Student: The target is a four helix bundle protein from Bacteroidota, possibly just one domain of it. An asparagine stands out in its binding site, a polar residue between a short loop and a largely hydrophobic stretch of helix.

The target sequence is MTEKELKARTKSIAIAVARLAIKLSSNKINNTYIGQILRSSASMGANYRAACRAKSTKDFIYKLQVVEEETDETMYFLELLAEFNENHRVEMRNIYKDSELILKIIVSSIKTSQKKEDITISRQSKIKNLKSKKSE

The starting design, a 75-residue minibinder, is MSSSSERLQALKDAAEEAAAELKEILKEEEGEEEVDRFFGSGGFIDSFFKDSEDDEEQLEVLIEIIKIMIEVLLQ

The predicted pose of the binder on its target:
């Protein structure tokens, strides 16, 4: 899945969550959870776009870890809202499944980037050791 | 440093402008009760603004939420 596709899919999730938030009846439980899921679902896309602008692999990994956390939170609040809003469970399940796909892709991207970072650090350590031996 | 302070103020201004637009559209499309739900004391928009006023990234998230809500309401 490309960066363009991930940007579009994370935005689509935030749109679906906003549409859901406007539909749900106004009560203390719904209003509390709606606030949380609006924040987390919008943060998924915002932080993914920030990851795409990262200046280092370390920064990229950090931003993707934020996306992972916000995706988990979005899924968690969908589970909670589903318990109190039976009439909207199909819609919530669809958003949940889309979020679960995003989560899997983000976790895979983090693992790949962590392996890349580990290789870079090992190469820099080897170069530093060679320089130390030469100056001896 | 002044560039970062200028960006923070610009984001605050953009968020206030976007929030004002959402408020008017929400009133027109859903009515005053729905406005009070999101903009009333302790409502989501008001609370998010207070929590985010010194955080550029959170202000960007708030602006995005507002734009998305406007998009949904105008469908």
């Amino acid at each position: 899945m490309t960066e363009k596709e991930l940007k579009a899919r994370t935005k689509s999730i935030a749109i679906a969550v906003a549409r859901l938030a406007i539909k749900l009846s106004s009560n203390k439980i719904n209003n509390t959870y709606i606030g949380q899921i609006l924040r987390s679902s919008a943060s998924m896309g915002a932080n993914y776009r920030a990851a795409c602008r990262a200046k280092s692999t370390k920064d990229f990994i950090y931003k993707l870890q934020v996306v992972e956390e916000e995706t988990d939170e979005t899924m968690y609040f969908l589970e909670l809202l589903a318990e109190f809003n039976e009439n909207h469970r199909v819609e919530m399940r669809n958003i949940y499944k889309d979020s679960e796909l995003i989560l899997k892709i983000i976790v895979s991207s983090i693992k790949t980037s962590q392996k890349k970072e580990d290789i870079t650090i090992s190469r820099q350590s080897k170069i530093k050791n060679l320089k130390s031996k030469k100056s001896e | 440093m002044s560039s970062s302070s200028e960006r923070l103020q610009a984001l605050k201004d953009a968020a206030e402008e976007a929030a004002a637009e959402l408020k008017e559209i929400l009133k027109e499309e859903e009515g005053e009760e729905e406005v009070d739900r999101f903009f009333g004391s302790g409502g989501f928009i008001d609370s998010f603004f207070k929590d985010s006023e010194d955080d550029e990234e959170q202000l960007e998230v708030l602006i995005e939420i507002i734009k998305i809500m406007i998009e949904v309401l105008l469908q």

How do they meet?

Tutor: Every structure and binding effect here is predicted, and none is measured. That asparagine is the target's N31. Binder R37, on helix 2, hydrogen bonds to it and to the backbone of target L24 and S25, while resting against S26. From helix 3, binder F44 lies on target G35 and L38, and F48 on target R39. Helix 4 lays I65, I68, V72 and L73 along the target from A42 and L38 to A14, I15, R19 and I22. Binder E57 forms a salt bridge with target K63, and binder Q75 hydrogen bonds to target R19.

Student: Each variant mutates the template, meaning the best design so far, and is compared with it. What does E34A/Q58Y do?

Tutor: It ranks far worse, so the starting design remains the template. Binder E34, on helix 2, only grazes target I22, and alanine loses that touch. On helix 4, Y58 brushes target R39 just as the glutamine does. Such faint contacts don't explain the size of the drop.

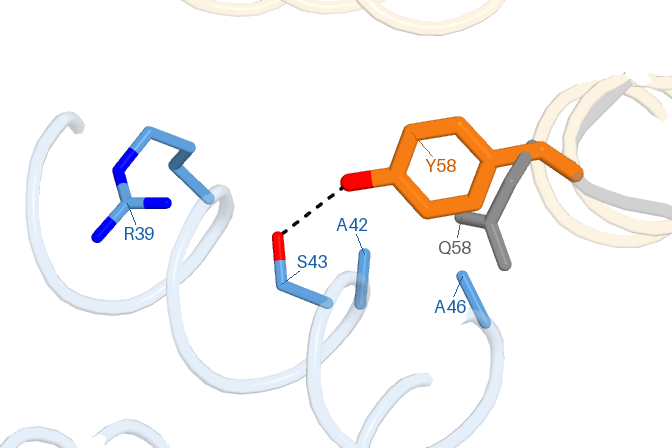
Q58Y near target R39, A42, S43 and A46, with the old binder laid onto the new pose; in close-ups the old side chain is gray, the new one orange and the target's residues blue. Each close-up shows one of several predicted models, with close polar atoms joined by dashes; the description keeps to bonds found in a majority of the models.

Student: What about F39L/F48M/E64F?

Tutor: Predicted binding is improved, and this becomes the template. Binder position 39 has no lasting contact with either side chain. M48 settles on target L38, whereas the phenylalanine lies on R39, and F64 reaches target A42, which the glutamate leaves alone. Binder F38 also picks up target A21, and binder F44 trades target L38 for N31 and I34. More hydrophobic coverage plausibly helps, but no single mutation can take the credit.

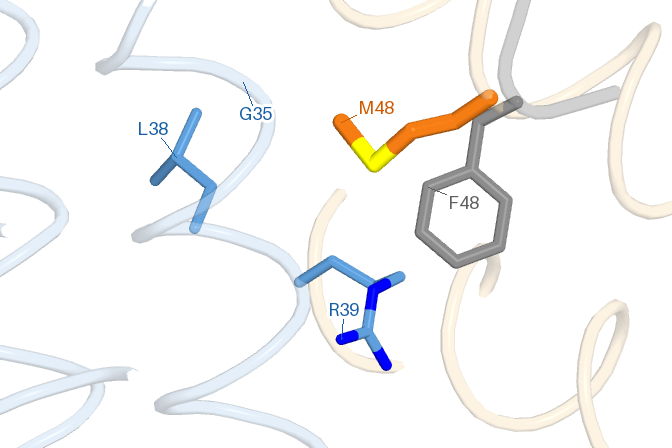
F48M beside target G35, L38 and R39.

Student: And R37M/F44L/E71R?

Tutor: By the model, it is far less likely to bind, and no reliable arrangement of the complex emerges. Methionine cannot supply binder R37's hydrogen bonds to the target loop and N31. The variant also alters binder F44, on target N31, I34 and G35, and binder E71, at the fringe of target K11 and I15, so the cause is unresolved.

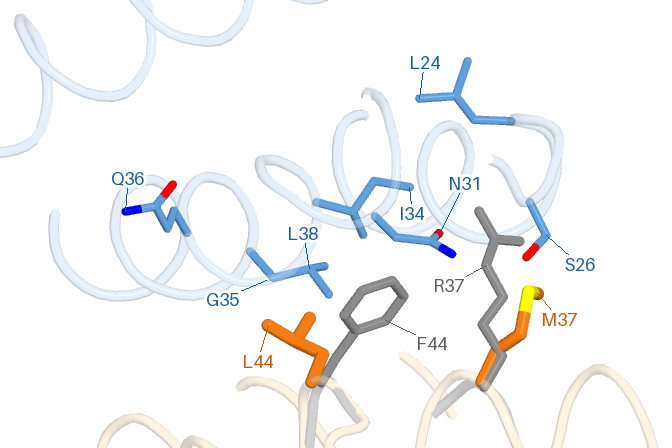
R37M and F44L laid onto the earlier design's pose, near target L24, S26, N31, I34, G35 and L38.

Student: How does R37I fare on its own?

Tutor: Computed binding goes down sharply. Isoleucine still touches target S26, but the hydrogen bonds to L24, S25 and N31 vanish. Arginine's long chain ends in several hydrogen bond donors, well suited to exposed backbone carbonyls, and an added hydrophobic contact between binder F38 and target I22 apparently cannot compensate.

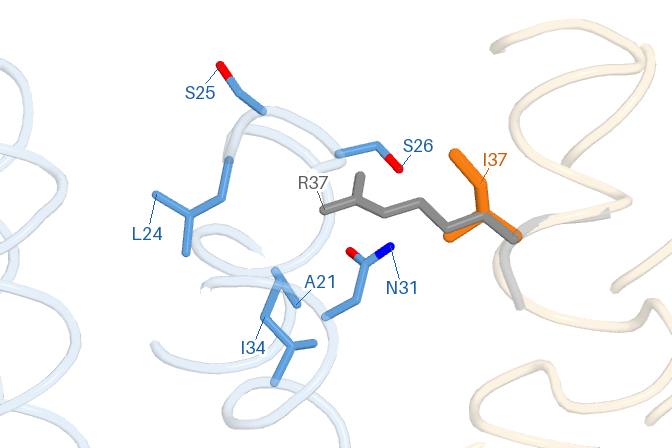
R37I among target L24, S25, S26, N31 and I34.

Student: What happens with D54N?

Tutor: Predicted binding is essentially unchanged, and the template keeps D54. This binder loop position makes no consistent contact as aspartate or asparagine, so its charge seems to matter little.

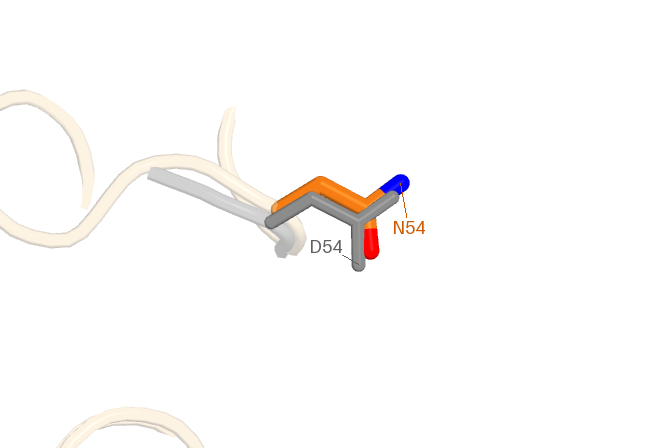
D54N, with no target residue close enough to be drawn.

Student: And E30D/R37E?

Tutor: That ranks far worse, with no dependable docking. Binder E30, on helix 1, rests on target I22 in the template, and aspartate has less reach. At binder position 37, glutamate puts acceptors where the target's backbone oxygens need donors. That is the likelier problem, though the mutations come together.

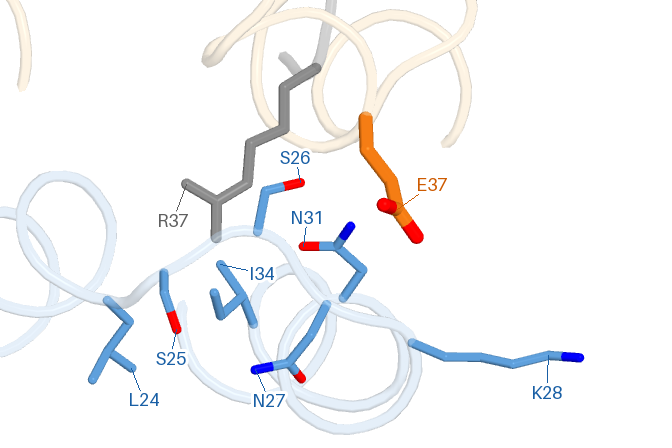
R37E laid onto the earlier design's pose, near target L24, S25, S26, K28 and N31.

Student: What does E34K/E57L bring?

Tutor: Predicted binding is reduced. Binder K34 gains a hydrogen bond to the backbone of target I22, but L57 gives up the salt bridge to target K63 and merely skims A46 and N47. Binder I65 also loses touch with target R39. The new hydrogen bond is not enough, and which mutation does the harm is unclear.

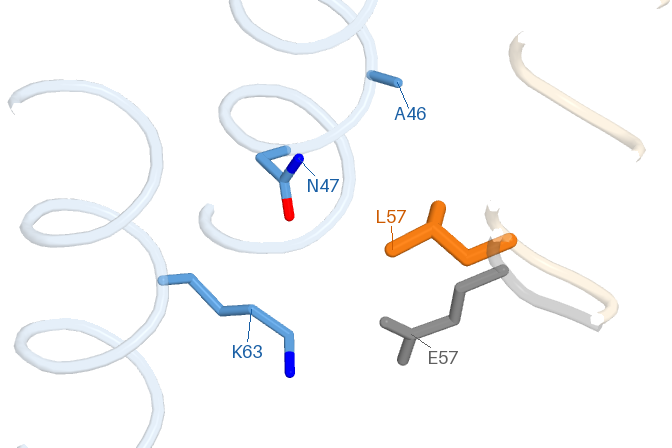
E57L near target A46, N47 and K63.

Student: How about F44I/E57D?

Tutor: This ranks better and takes over as the template. Binder I44 keeps target N31 and I34 while letting go of G35. The shorter D57 has no regular partner, so the salt bridge to target K63 is evidently dispensable. Isoleucine may fit its patch more comfortably, but this pair alone cannot show that, and lost contacts don't account for a gain.

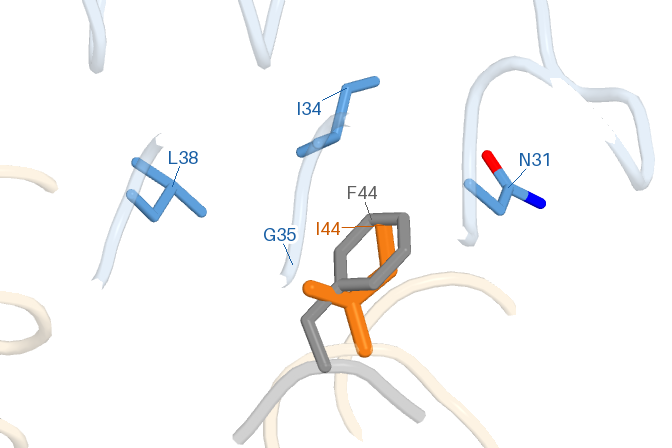
F44I against target N31, I34, G35 and L38.

Student: What is the effect of L73G?

Tutor: Computed binding holds about level, and L73 stays. The leucine, at the end of binder helix 4, leans on target I22, and glycine offers nothing in its place. That contact looks peripheral, perhaps because binder V72 also covers I22.

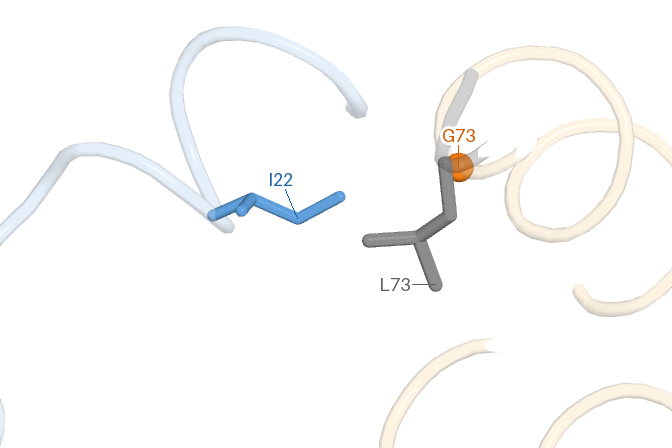
L73G next to target I22.

Student: And E30M/I44H/V72D?

Tutor: The model finds it much less likely to bind and cannot place it with confidence. Binder E30 hardly reaches target I22 in this template, but I44 sits on target N31 and I34, and V72 on target R19 and I22. Both become polar. Aspartate might pair with R19, yet burying its charge against I22 would probably be costly.

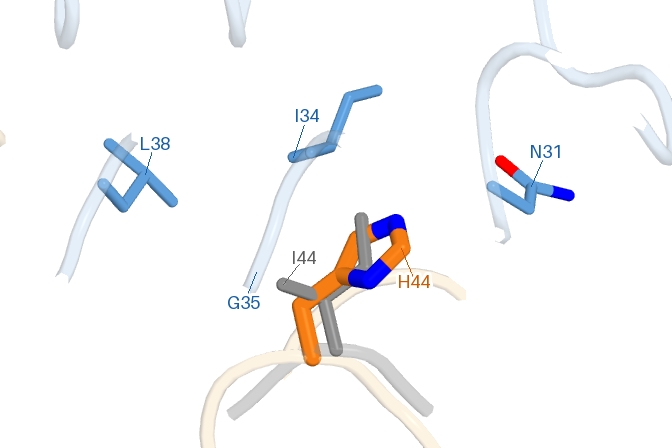
I44H near target N31, I34, G35 and L38.

Student: What comes of R37V/I65E?

Tutor: Predicted binding is greatly reduced, and the binder's placement becomes uncertain. Valine cannot reproduce binder R37's hydrogen bonds, while glutamate puts a charge where binder I65 meets the nonpolar target L38 and A42. Either could be enough.

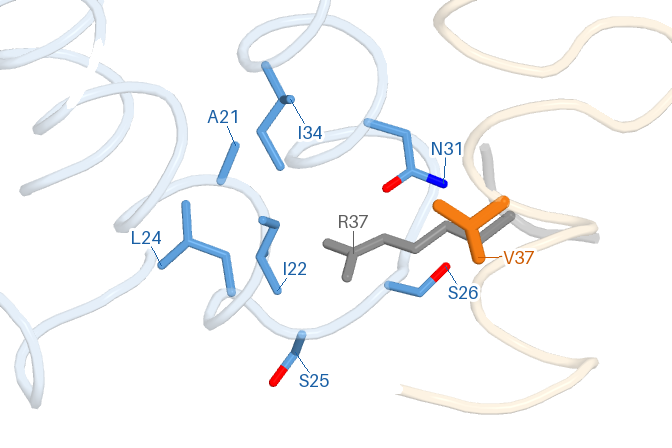
R37V near target L24, S25, S26 and N31.

Student: What about I44Y?

Tutor: It ranks far worse. Binder Y44 retains the contacts with target N31 and I34, adds G35 and L38, and even hydrogen bonds to N31. The contacts alone would suggest the opposite result. Perhaps the large ring and its hydroxyl sit awkwardly on a patch that a compact side chain covers easily.

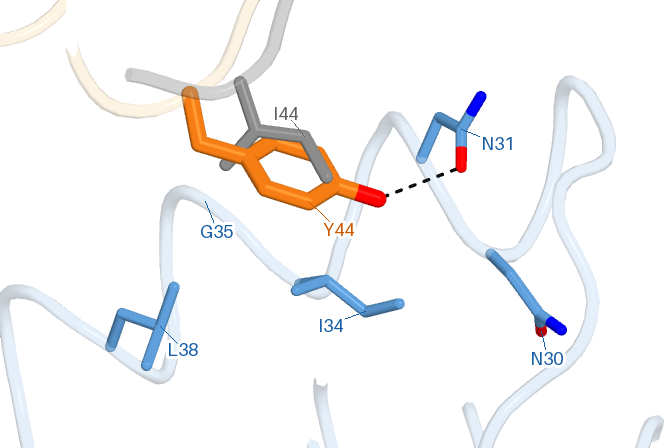
I44Y beside target N30, N31, I34, G35 and L38.

Student: And F64E/I65F?

Tutor: Computed binding goes down. Binder E64 forms a salt bridge with target R49 but leaves A42, and binder F65 keeps target L38 while also leaving A42. Binder V72 slips off target I22, though other contacts appear, such as binder F49 with target R39. A plausible reading is that an exposed salt bridge repays little of the lost packing.

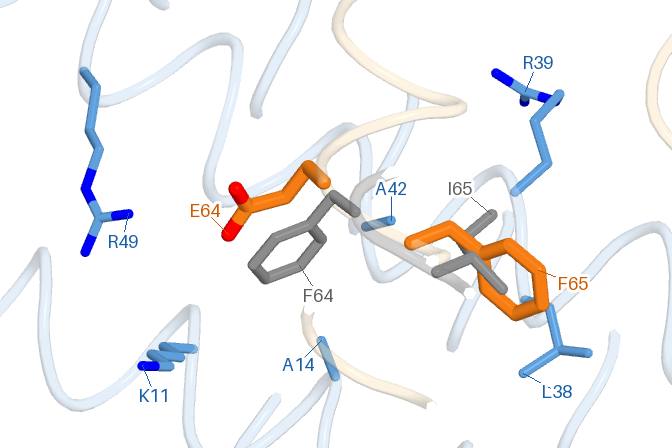
I65F and F64E near target K11, A14, L38, R39, A42 and R49.

Student: How does R37Y do?

Tutor: This variant is much less likely to bind, by the model. Binder Y37 touches target S26 and still hydrogen bonds to N31, but the bonds to the L24 and S25 backbone are gone. Taken with R37I, this suggests that gripping the loop backbone is central to arginine's role, and that reaching N31 is insufficient.

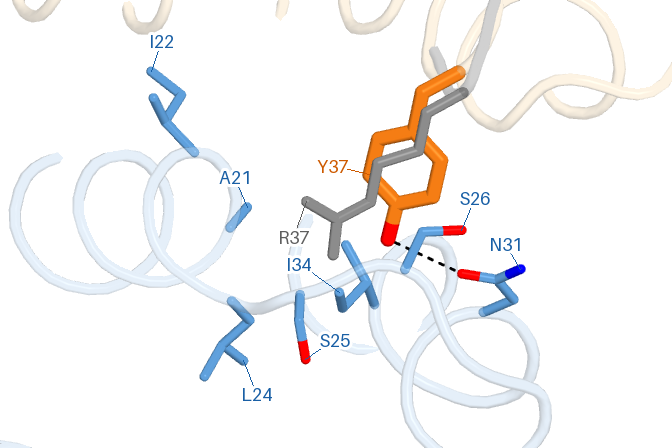
R37Y among target L24, S25, S26, N31 and I34.

Student: What does I44F/I65M give?

Tutor: It ranks about the same, so the template stands. Binder F44 extends from target N31 and I34 onto G35 and L38, while binder M48 withdraws from those last two. M65 covers target L38 and A42, as isoleucine does. Salt bridges appear from binder D57 to target K63 and binder E60 to target R53, without any net predicted benefit.

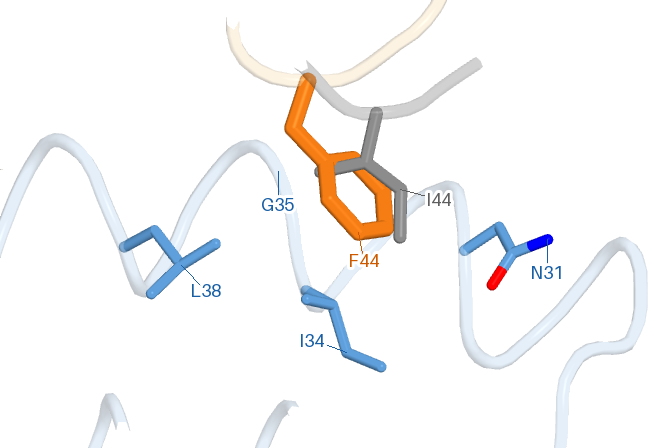
I44F against target N31, I34, G35 and L38.

Student: And I65R?

Tutor: Predicted binding drops steeply. Binder R65 still lies on target L38 and A42 and now touches R39 too. That places a positive charge on a hydrophobic patch beside another arginine, which probably outweighs the extra contact.

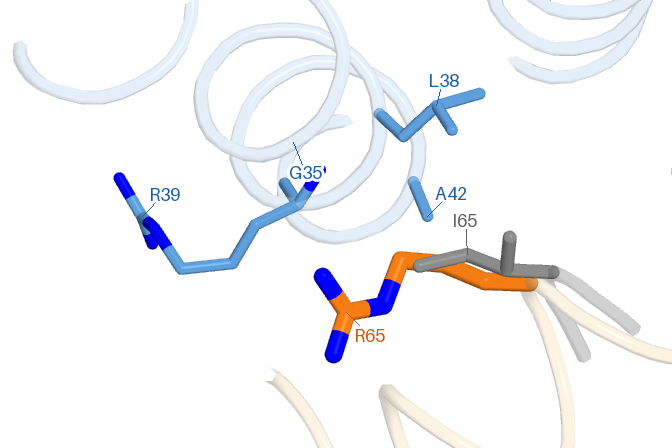
I65R beside target G35, L38, R39 and A42.

Student: What does I44F do alone?

Tutor: It ranks worse. The binder's phenylalanine adds target G35 to the N31 and I34 contacts, yet isoleucine is preferred. That supports a contribution from F44I in the earlier gain and fits the idea that rings are too bulky here. Since I44F/I65M comes out level, the flexible M65 may help accommodate the ring.

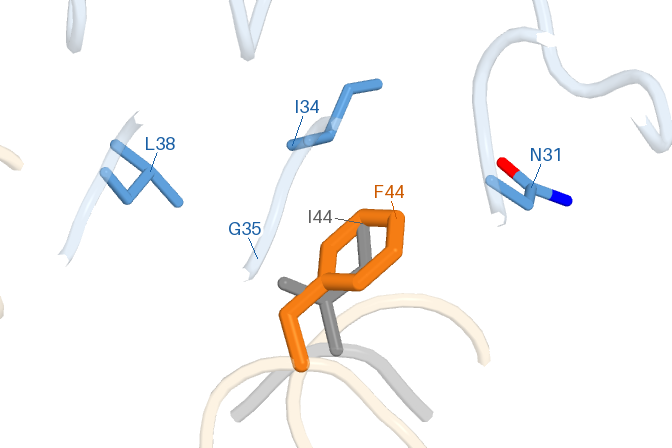
I44F near target N31, I34, G35 and L38.

Student: What about I68A?

Tutor: Computed binding goes up, making this the new template. Binder I68 presses on target I15, whereas alanine only brushes I15 and A18. Meanwhile binder F64 gains target K11 and A14, and binder M69 gains target I22, although the hydrogen bond from binder Q75 to target R19 is lost. The smaller side chain may let its neighbours on helix 4 settle closer.

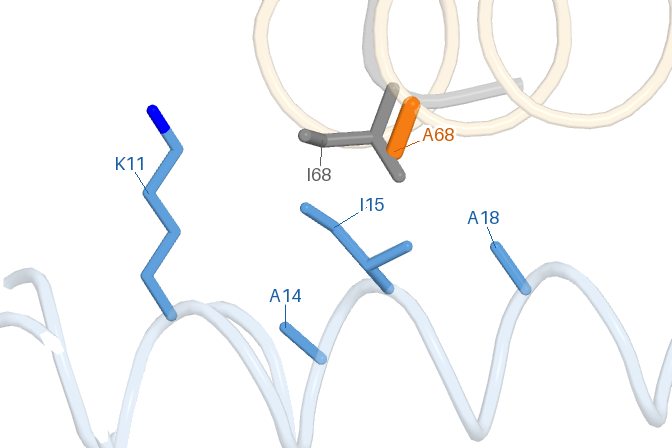
I68A facing target K11, A14, I15 and A18.

Student: And E30T/R37Q/L73R?

Tutor: Predicted binding is greatly reduced, and the binder shifts on the target. None of the new side chains holds a contact. Binder positions 30, 73 and 69 all come away from target I22, and Q37 makes none of arginine's hydrogen bonds. Given the single mutations at 37 and 73, losing R37 is the main suspect.

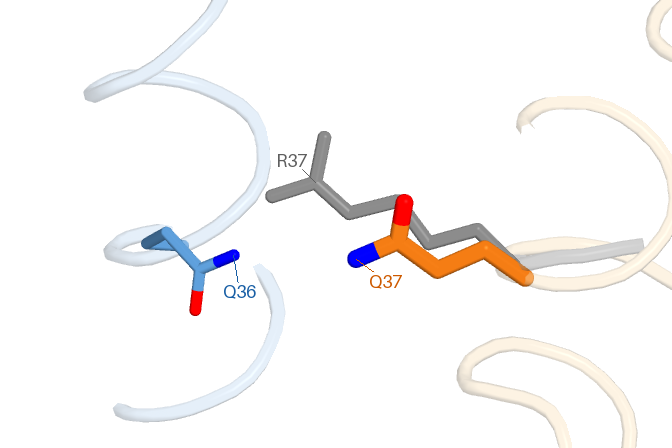
R37Q near target Q36, with the old binder laid onto the new pose.

Student: Which design comes out best overall?

Tutor: The one carrying F39L/F44I/F48M/E57D/F64E reversed from that last notation, since position 64 goes from glutamate to phenylalanine: in full, F39L/F44I/F48M/E57D/E64F/I68A. It ranks far better than the start, and its predicted interface is confident.

Its sequence is MSSSSERLQALKDAAEEAAAELKEILKEEEGEEEVDRFLGSGGIIDSMFKDSEDDEDQLEVLIFIIKAMIEVLLQ

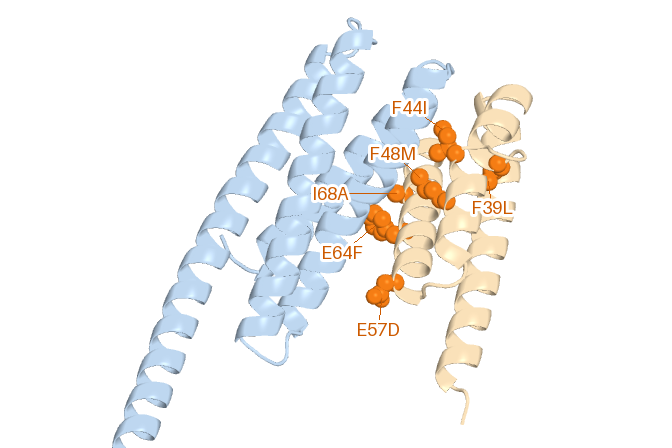
The final complex, with the target pale blue, the binder pale orange and the side chains that differ from the start as orange spheres.

Student: So what does this target want from a binder?

Tutor: The predictions favor arginine at binder position 37, hydrogen bonding to target N31 and the backbone of L24 and S25. Every variant that replaces it ranks far worse.

Beside that anchor they favor hydrophobic side chains of fitting size. Binder position 44 does best with a compact isoleucine on target N31 and I34. Binder M48 covers target G35 and L38, binder I65 covers target L38 and A42, and binder F64 spans target K11, A14 and A42, helped perhaps by a small alanine at 68. Binder M69 and V72 meet target I22, while L73 and D54 tolerate the changes tried.

The predictions argue against a charge at binder position 65, tyrosine or an uncompensated phenylalanine at 44 and, less certainly, acidic residues at 64 or 72. Outlying salt bridges and extra contacts do not by themselves improve predicted binding.